The starting design is a 126-residue nanobody that sits against an AlpA family phage regulatory protein from Acetobacter, using mainly its CDR1 and CDR3 loops.

Target: MSTEPNEKFLTRKEVLETVKVGTSTLYRWMEQNRFPRPLKFTAGCVRWKESAVKNWLSAQEEMRAVA

Starting design: QVQLVESGGGLVQAGGSLRLSCAVSGRTITFPAMGWFRQAPGKEREFVAGINWESGSTYVADSAKGRFTISRDNAKNSVYLQMDSLKPEDTALYYCAANLVADDDLIGSESFYRYWGQGTQVTVSS

A model of the two together, with the target as the first chain:
Amino acid sequence: MSTEPNEKFLTRKEVLETVKVGTSTLYRWMEQNRFPRPLKFTAGCVRWKESAVKNWLSAQEEMRAVA
Amino acid sequence: QVQLVESGGGLVQAGGSLRLSCAVSGRTITFPAMGWFRQAPGKEREFVAGINWESGSTYVADSAKGRFTISRDNAKNSVYLQMDSLKPEDTALYYCAANLVADDDLIGSESFYRYWGQGTQVTVSS
């Protein structure tokens, strides 16, 4: 977790550009536990793990299997 | 869309054992939070066991403590519920649940989980 090597961290702007939504939607998703929450250093300094955002994106794009 | 598929349910005598499996439909998706819930007829769905992949912590409801064990395989694509010393009151539809975020404080909360399987029936006869 705190010792993951080579993890990249994204700013809020980078996340919003990646998922193509506005700030209010991103924060609503986090409140609903639908989107990864950031790491918080101090007030106003938040960063998202790139691996978590990519995993979320993959879940949105996953092909649906019909049995 | 991601699917969770439960298996391993069935009919078993009291005192017996079953092992439930939950497989994730999808190529590269990992769920840092996964859990098992159950719903008996006429009752609300309740937490049974959960695992936080990021912390490595496991959680078991008091009603199942000492009898049920949750685990994952080495590939981290399946979660299991080992159920021993089964009782008739364990009879229920068992659901696998998952979320793309993990939070130890919320692992036992039904509303925390965003992905759900269709359930597998467990029936324990006396």

Numbering runs sequentially along each chain, without an antibody scheme. All structures and outcomes here are computed predictions, untested by experiment.

In CDR1, Ile29 lies against the target's helical Ser58, Ala59 and Glu62, while Thr30 hydrogen-bonds to target Asn55. The binder's Gln1 and Val2 also meet Glu62. In CDR3, Leu100 rests on target Trp56 and Ala59, and Val101 fits against a target loop at Asn33, Phe35 and Pro36. Binder Asn99 and Phe112 contact that same Asn33, and binder Arg114 lies beside target Arg34. This design is our first reference, the best so far, from which each mutant is made and against which it is judged.

Problem: True or false: L100W with R114E, both in CDR3, would cost the binder some binding.

Solution: True, binding is predicted to fall. The mutant finds no reliable placement, so we have no new contacts to read. Tryptophan may be too bulky for the leucine's place on target Trp56 and Ala59, but we cannot separate that from the charge reversal beside target Arg34.

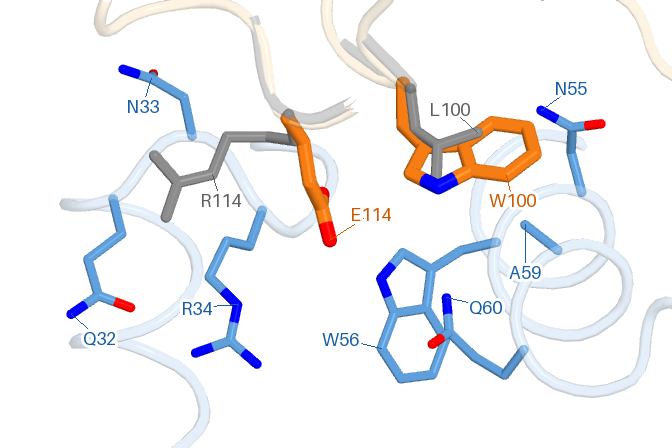
L100W and R114E overlaid on the reference pose near target Arg34, Trp56 and Ala59, with old side chains gray, new ones orange and target residues blue. Dashes in these pictures mark polar contacts in a single prediction; a bond that most other predictions lack is treated as absent in the text.

Problem: Is binding impaired by E54V in CDR2 with N99D in CDR3?

Solution: Yes, it is modelled as impaired, with no dependable pose. Binder Glu54 only grazes target Met1, whereas Asn99 hydrogen-bonds to the backbone of target Asn33. Aspartate lacks asparagine's side-chain donor and might lose that bond, though either mutation could be responsible.

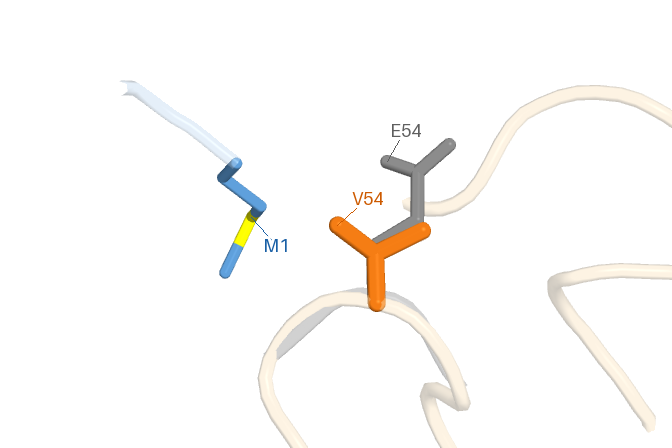
E54V overlaid on the reference pose near target Met1.

Problem: Does R27K in CDR1 with R114E improve or worsen binding?

Solution: It improves predicted binding, and this mutant becomes the reference. Glu114 forms a salt bridge with target Arg34, plausibly turning repulsion into attraction. Binder Asn99 and Ser111 gain hydrogen bonds to that arginine, and Val2 gains one to target Glu62. Lys27 loses the old arginine's faint contact with Glu62. The contacts point to R114E as the likelier help, which also casts suspicion on L100W in the first mutant.

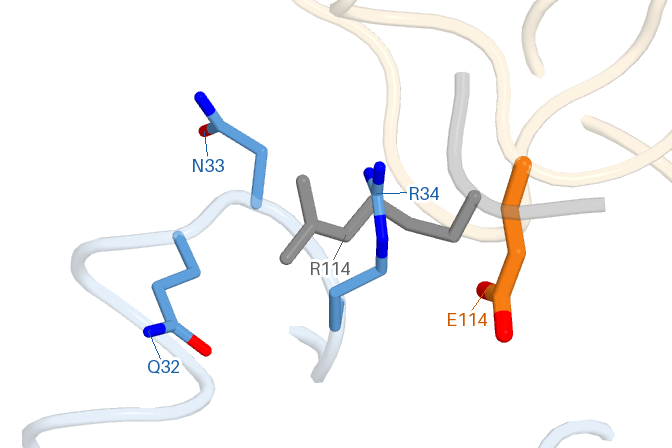
R114E with target Gln32, Asn33 and Arg34.

Problem: Will a mutant with I29V in CDR1 and D103N in CDR3 bind worse?

Solution: No, it is predicted to bind better, and both mutations carry forward. The smaller Val29 keeps isoleucine's packing against target Ser58 and Ala59. Asn103 hydrogen-bonds to target Asn33, which the aspartate hardly reaches. An amide can both donate and accept, which may explain the gain, although neither mutation is tested alone.

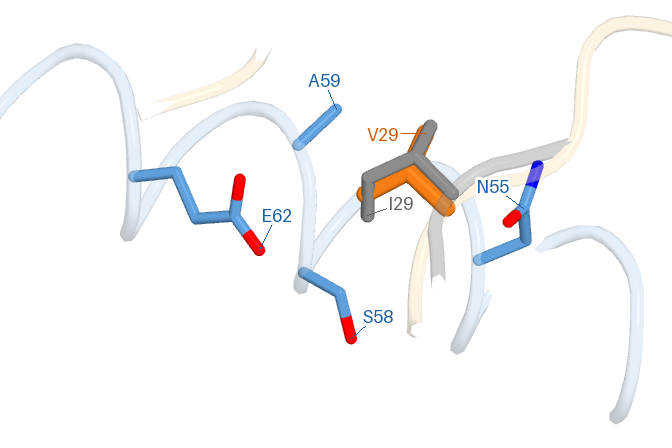
I29V with target Asn55, Ser58, Ala59 and Glu62.

Problem: Do V101F and Y115D, both in CDR3, weaken or strengthen the binder's grip?

Solution: They greatly weaken the computed grip, and no convincing complex emerges. Phenylalanine may overfill the valine's site on target Asn33, Phe35 and Pro36. Aspartate, meanwhile, puts a charge where Tyr115 skims target Ala59, Gln60 and Met63. Either could hurt.

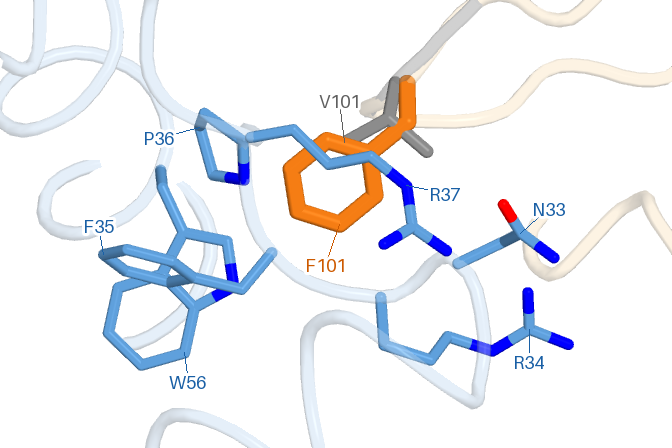
V101F overlaid on the reference pose near target Asn33, Phe35 and Pro36.

Problem: What do G26S and T30S, both in CDR1, do to complex formation?

Solution: They are predicted to leave it about unchanged, so the reference stays. Ser26 adds a hydrogen bond to target Glu62, but binder Val2 loses its own. Ser30 keeps the backbone hydrogen bond to target Asn55 while losing threonine's side-chain bond. Gains and losses may roughly cancel.

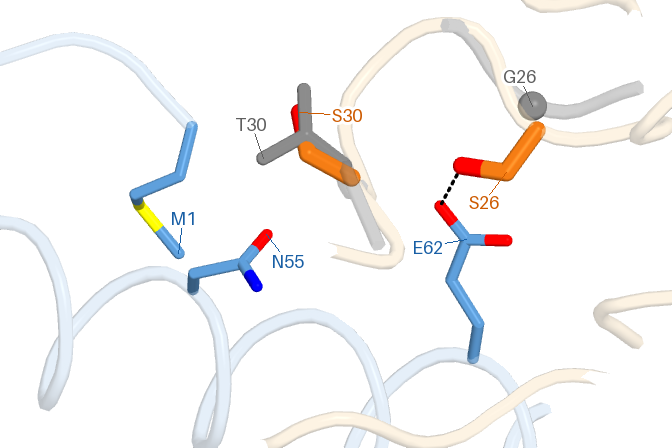
T30S and G26S with target Met1, Asn55 and Glu62.

Problem: True or false: T30S with V101L would cost some binding.

Solution: True, and the predicted loss is large, with no trustworthy pose. Since T30S is tolerated alongside G26S, suspicion falls on V101L. Leucine reaches farther than valine and branches differently, so it may fit poorly against target Asn33, Phe35 and Pro36.

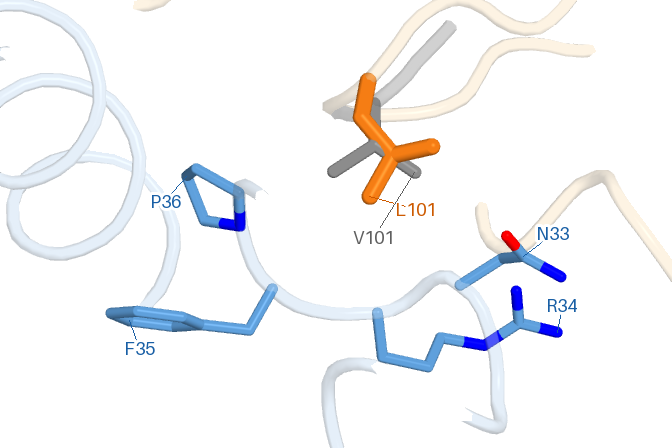
V101L with the target loop from Asn33 to Pro36.

Problem: Is binding impaired by N99D with F112Y in CDR3?

Solution: No, predicted binding is roughly preserved, and we keep the reference. The pose, however, changes. Where Asn99 and Phe112 engage target Asn33 and Arg34, Asp99 forms a salt bridge with target Lys40, and Tyr112 lies against target Lys40 and Ala43. This says little about whether the original site tolerates either mutation.

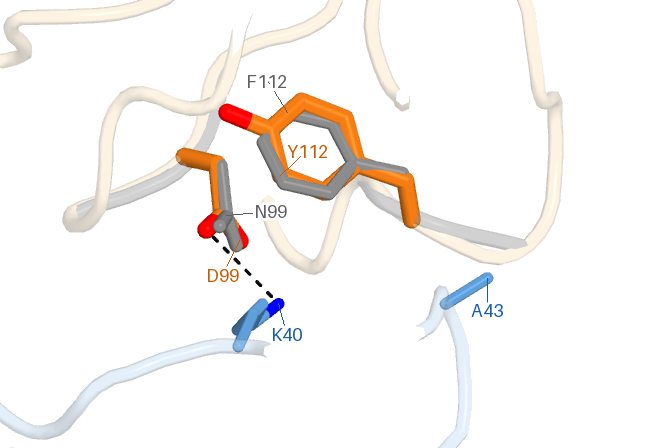
F112Y and N99D near target Lys40 and Ala43, with the reference binder overlaid on the mutant's pose.

Problem: Can you tell whether L100F with E114Y improves or worsens binding?

Solution: It worsens modelled binding sharply and leaves the binder's position uncertain. Neutral tyrosine cannot reproduce the salt bridge from Glu114 to target Arg34, and a rigid ring replacing Leu100 may crowd target Ala59. Their shares of the loss are unknown.

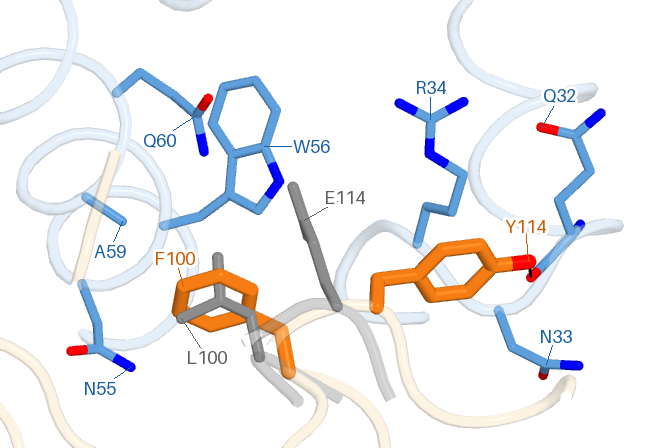
L100F and E114Y with target Arg34, Trp56 and Ala59.

Problem: Is the mutant carrying L100N and N103T going to bind worse?

Solution: Yes, far worse by prediction, with no settled pose. Asparagine is near leucine in size but polar, probably a poor partner for the methyl group of target Ala59. The shorter threonine may also miss the hydrogen bond that Asn103 makes to target Asn33.

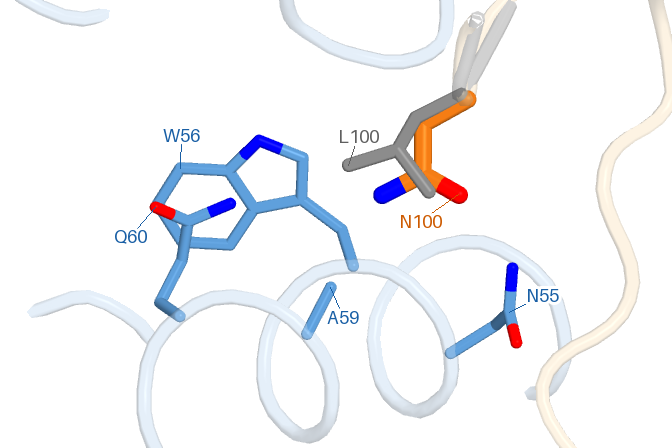
L100N overlaid on the reference pose near target Trp56 and Ala59.

Problem: Do W53S and S57T, both in CDR2, weaken or strengthen the grip?

Solution: They strengthen the predicted grip, and this mutant becomes the reference. One removes a large aromatic ring and the other adds a methyl group. Neither position touches the target consistently before or after, so the contacts do not explain the gain.

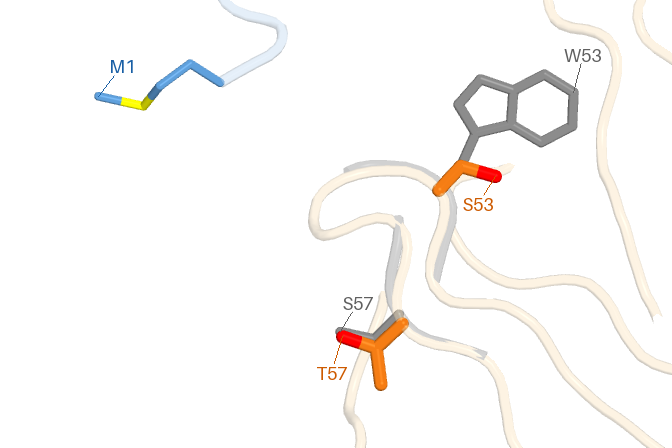
W53S and S57T with target Met1.

Problem: How do V29H and N103H affect complex formation?

Solution: It is predicted to be strongly disfavoured. His29 extends beyond valine's contacts to target Asn55 and Glu62, hydrogen-bonding to the latter, while binder Val2 shifts from target Glu62 to Met63. His103 bonds to target Arg37 in place of Asn33. New contacts need not mean improvement, and these larger rings may disturb a better fit.

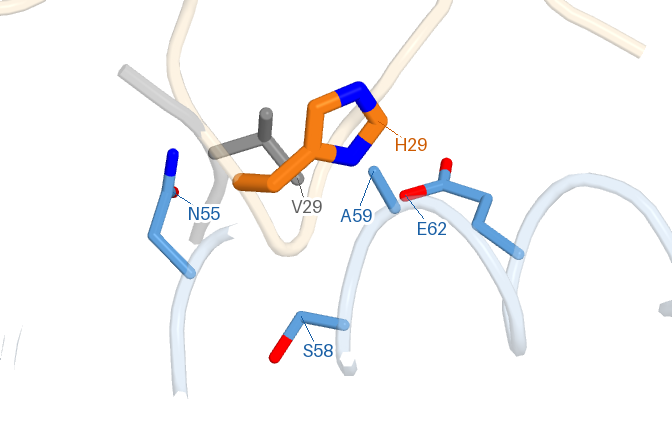
V29H with target Asn55, Ser58, Ala59 and Glu62.

Problem: True or false: T30Y with L100Y would cost some binding.

Solution: True, much of the computed binding is lost, and no clear docking remains. Tyrosine may disrupt the hydrogen bonding of Thr30 to target Asn55, or be too large for the place of Leu100 on target Trp56 and Ala59. Every aromatic tried at position 100 accompanies a loss, though always with another mutation.

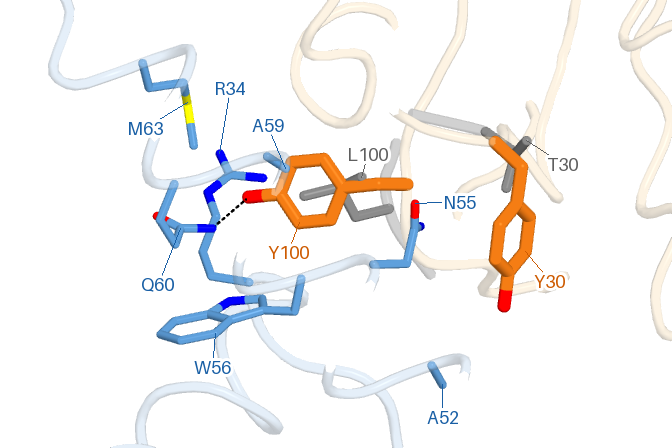
L100Y and T30Y with target Asn55, Trp56 and Ala59.

Problem: Is binding impaired by L106A with F112H, both in CDR3?

Solution: Yes, it is predicted to be impaired. Ala106 brushes target Asn33 just as leucine does, and His112 keeps phenylalanine's packing there and its backbone hydrogen bond to target Arg34. Both mutations reduce hydrophobic surface, but the contacts reveal no cause.

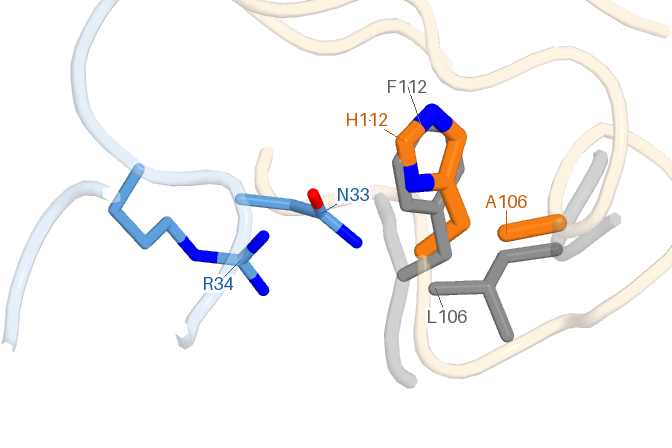
F112H and L106A with target Asn33 and Arg34.

Problem: Does L100I with N103L improve or worsen binding?

Solution: It greatly worsens predicted binding. Ile100 meets target Asn55 and Trp56, giving up leucine's contact with Ala59, and binder Val101 slips off target Pro36. The nonpolar Leu103 loses the hydrogen bond to target Asn33. Altered branching and lost polarity may both contribute.

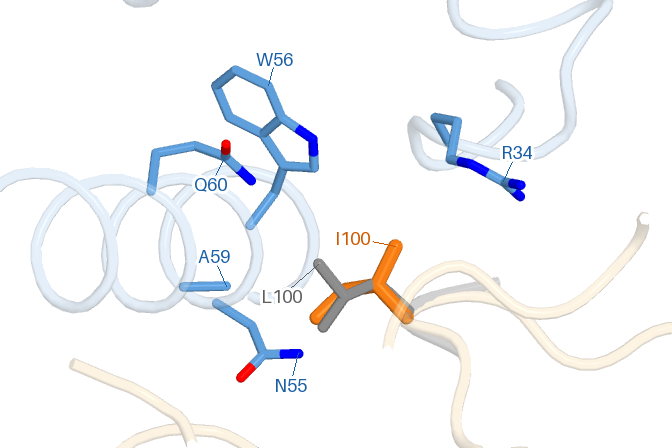
L100I with target Asn55, Trp56 and Ala59.

Problem: Will the mutant with V101P and N103R bind worse?

Solution: Yes, it is expected to bind far worse. Pro101 keeps target Asn33 and Phe35 but loses Pro36. Arg103 still bonds to target Asn33, yet brings its positive charge close to target Arg37. Binder Asn99 and Ser111 also lose their hydrogen bonds to target Arg34, suggesting a disturbance across CDR3.

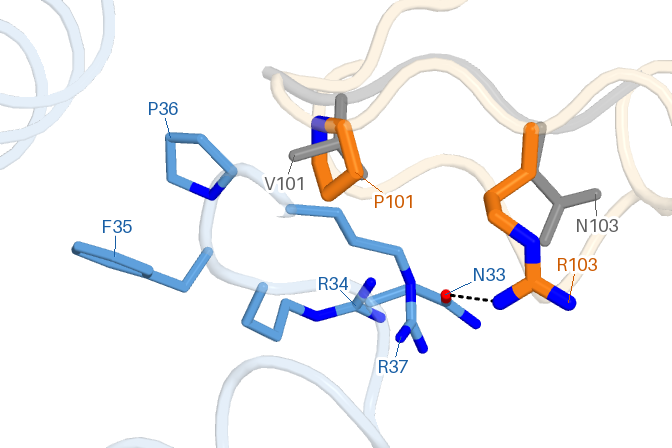
V101P and N103R with target residues Asn33 through Arg37.

Problem: Does T28G in CDR1 with E114R weaken or strengthen the grip?

Solution: It severely weakens the modelled grip, and the binder cannot be placed reliably. Restoring Arg114 removes the salt-bridge partner of target Arg34 and presumably brings back repulsion. Thr28 only skims the target helix, although glycine could contribute by loosening CDR1.

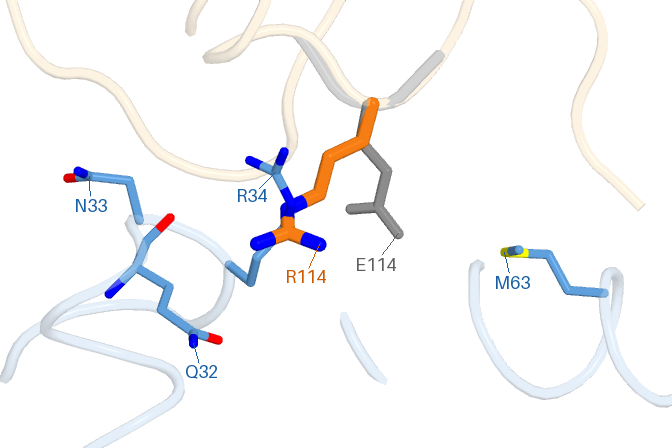
E114R overlaid on the reference pose near target Asn33, Arg34 and Met63.

Problem: What do you predict for complex formation with V29I and V101L?

Solution: It is predicted to be strongly disfavoured, with no well-defined pose. Ile29 fits against target Ser58 and Ala59 in the starting design, whereas Leu101 again accompanies a large loss. A poor fit of leucine against the target loop is the likelier explanation.

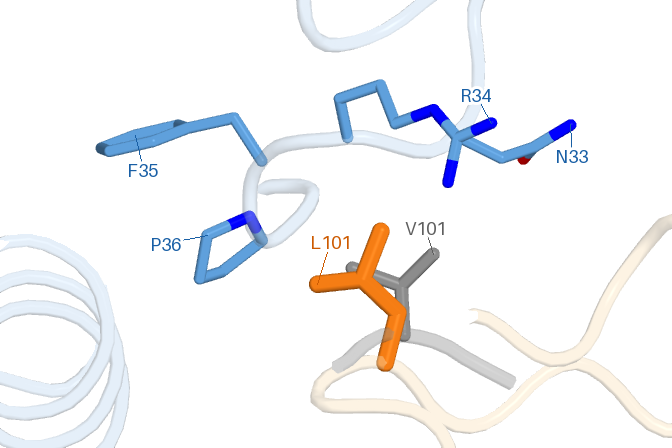
V101L with target Asn33, Arg34, Phe35 and Pro36.

The best design overall carries R27K, I29V, W53S, S57T, D103N and R114E. It is predicted to bind far better than the starting design, with moderate confidence in the modelled interface.

Final design: QVQLVESGGGLVQAGGSLRLSCAVSGKTVTFPAMGWFRQAPGKEREFVAGINSESGTTYVADSAKGRFTISRDNAKNSVYLQMDSLKPEDTALYYCAANLVANDDLIGSESFYEYWGQGTQVTVSS

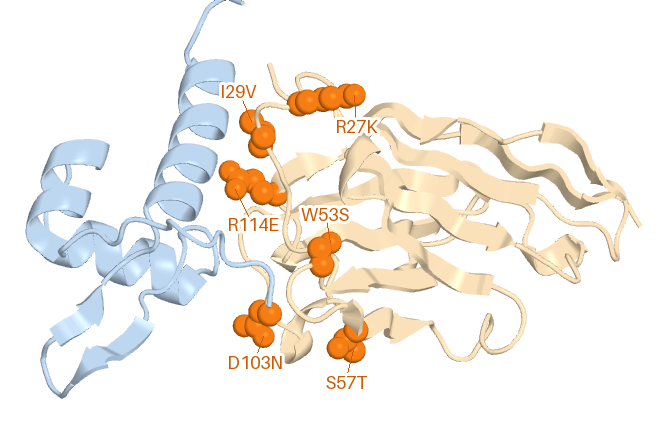
The whole final complex, with the target pale blue, the binder pale orange and side chains that differ from the start as orange spheres.

What, then, does this target want? Along its helix, the predictions favor modest aliphatic side chains: binder Val29 on target Ser58 and Ala59, and Leu100 on target Trp56 and Ala59. Binder Thr30 supplies a hydroxyl for target Asn55, while binder Val2 and Tyr115 rest on target Glu62 and Met63. At the target loop, they favor a compact Val101 against Phe35 and Pro36, amides at binder positions 99 and 103 and phenylalanine at 112 around Asn33, and an acidic Glu114 facing Arg34. Ser53 and Thr57 in CDR2 are favored together, for no visible reason.

The predictions argue against positive charge facing target Arg34 or Arg37, rings at binder positions 29, 30 and 100, and even conservative replacements for Leu100 or Val101. Because the mutations come in pairs, each of these single-position preferences remains an inference.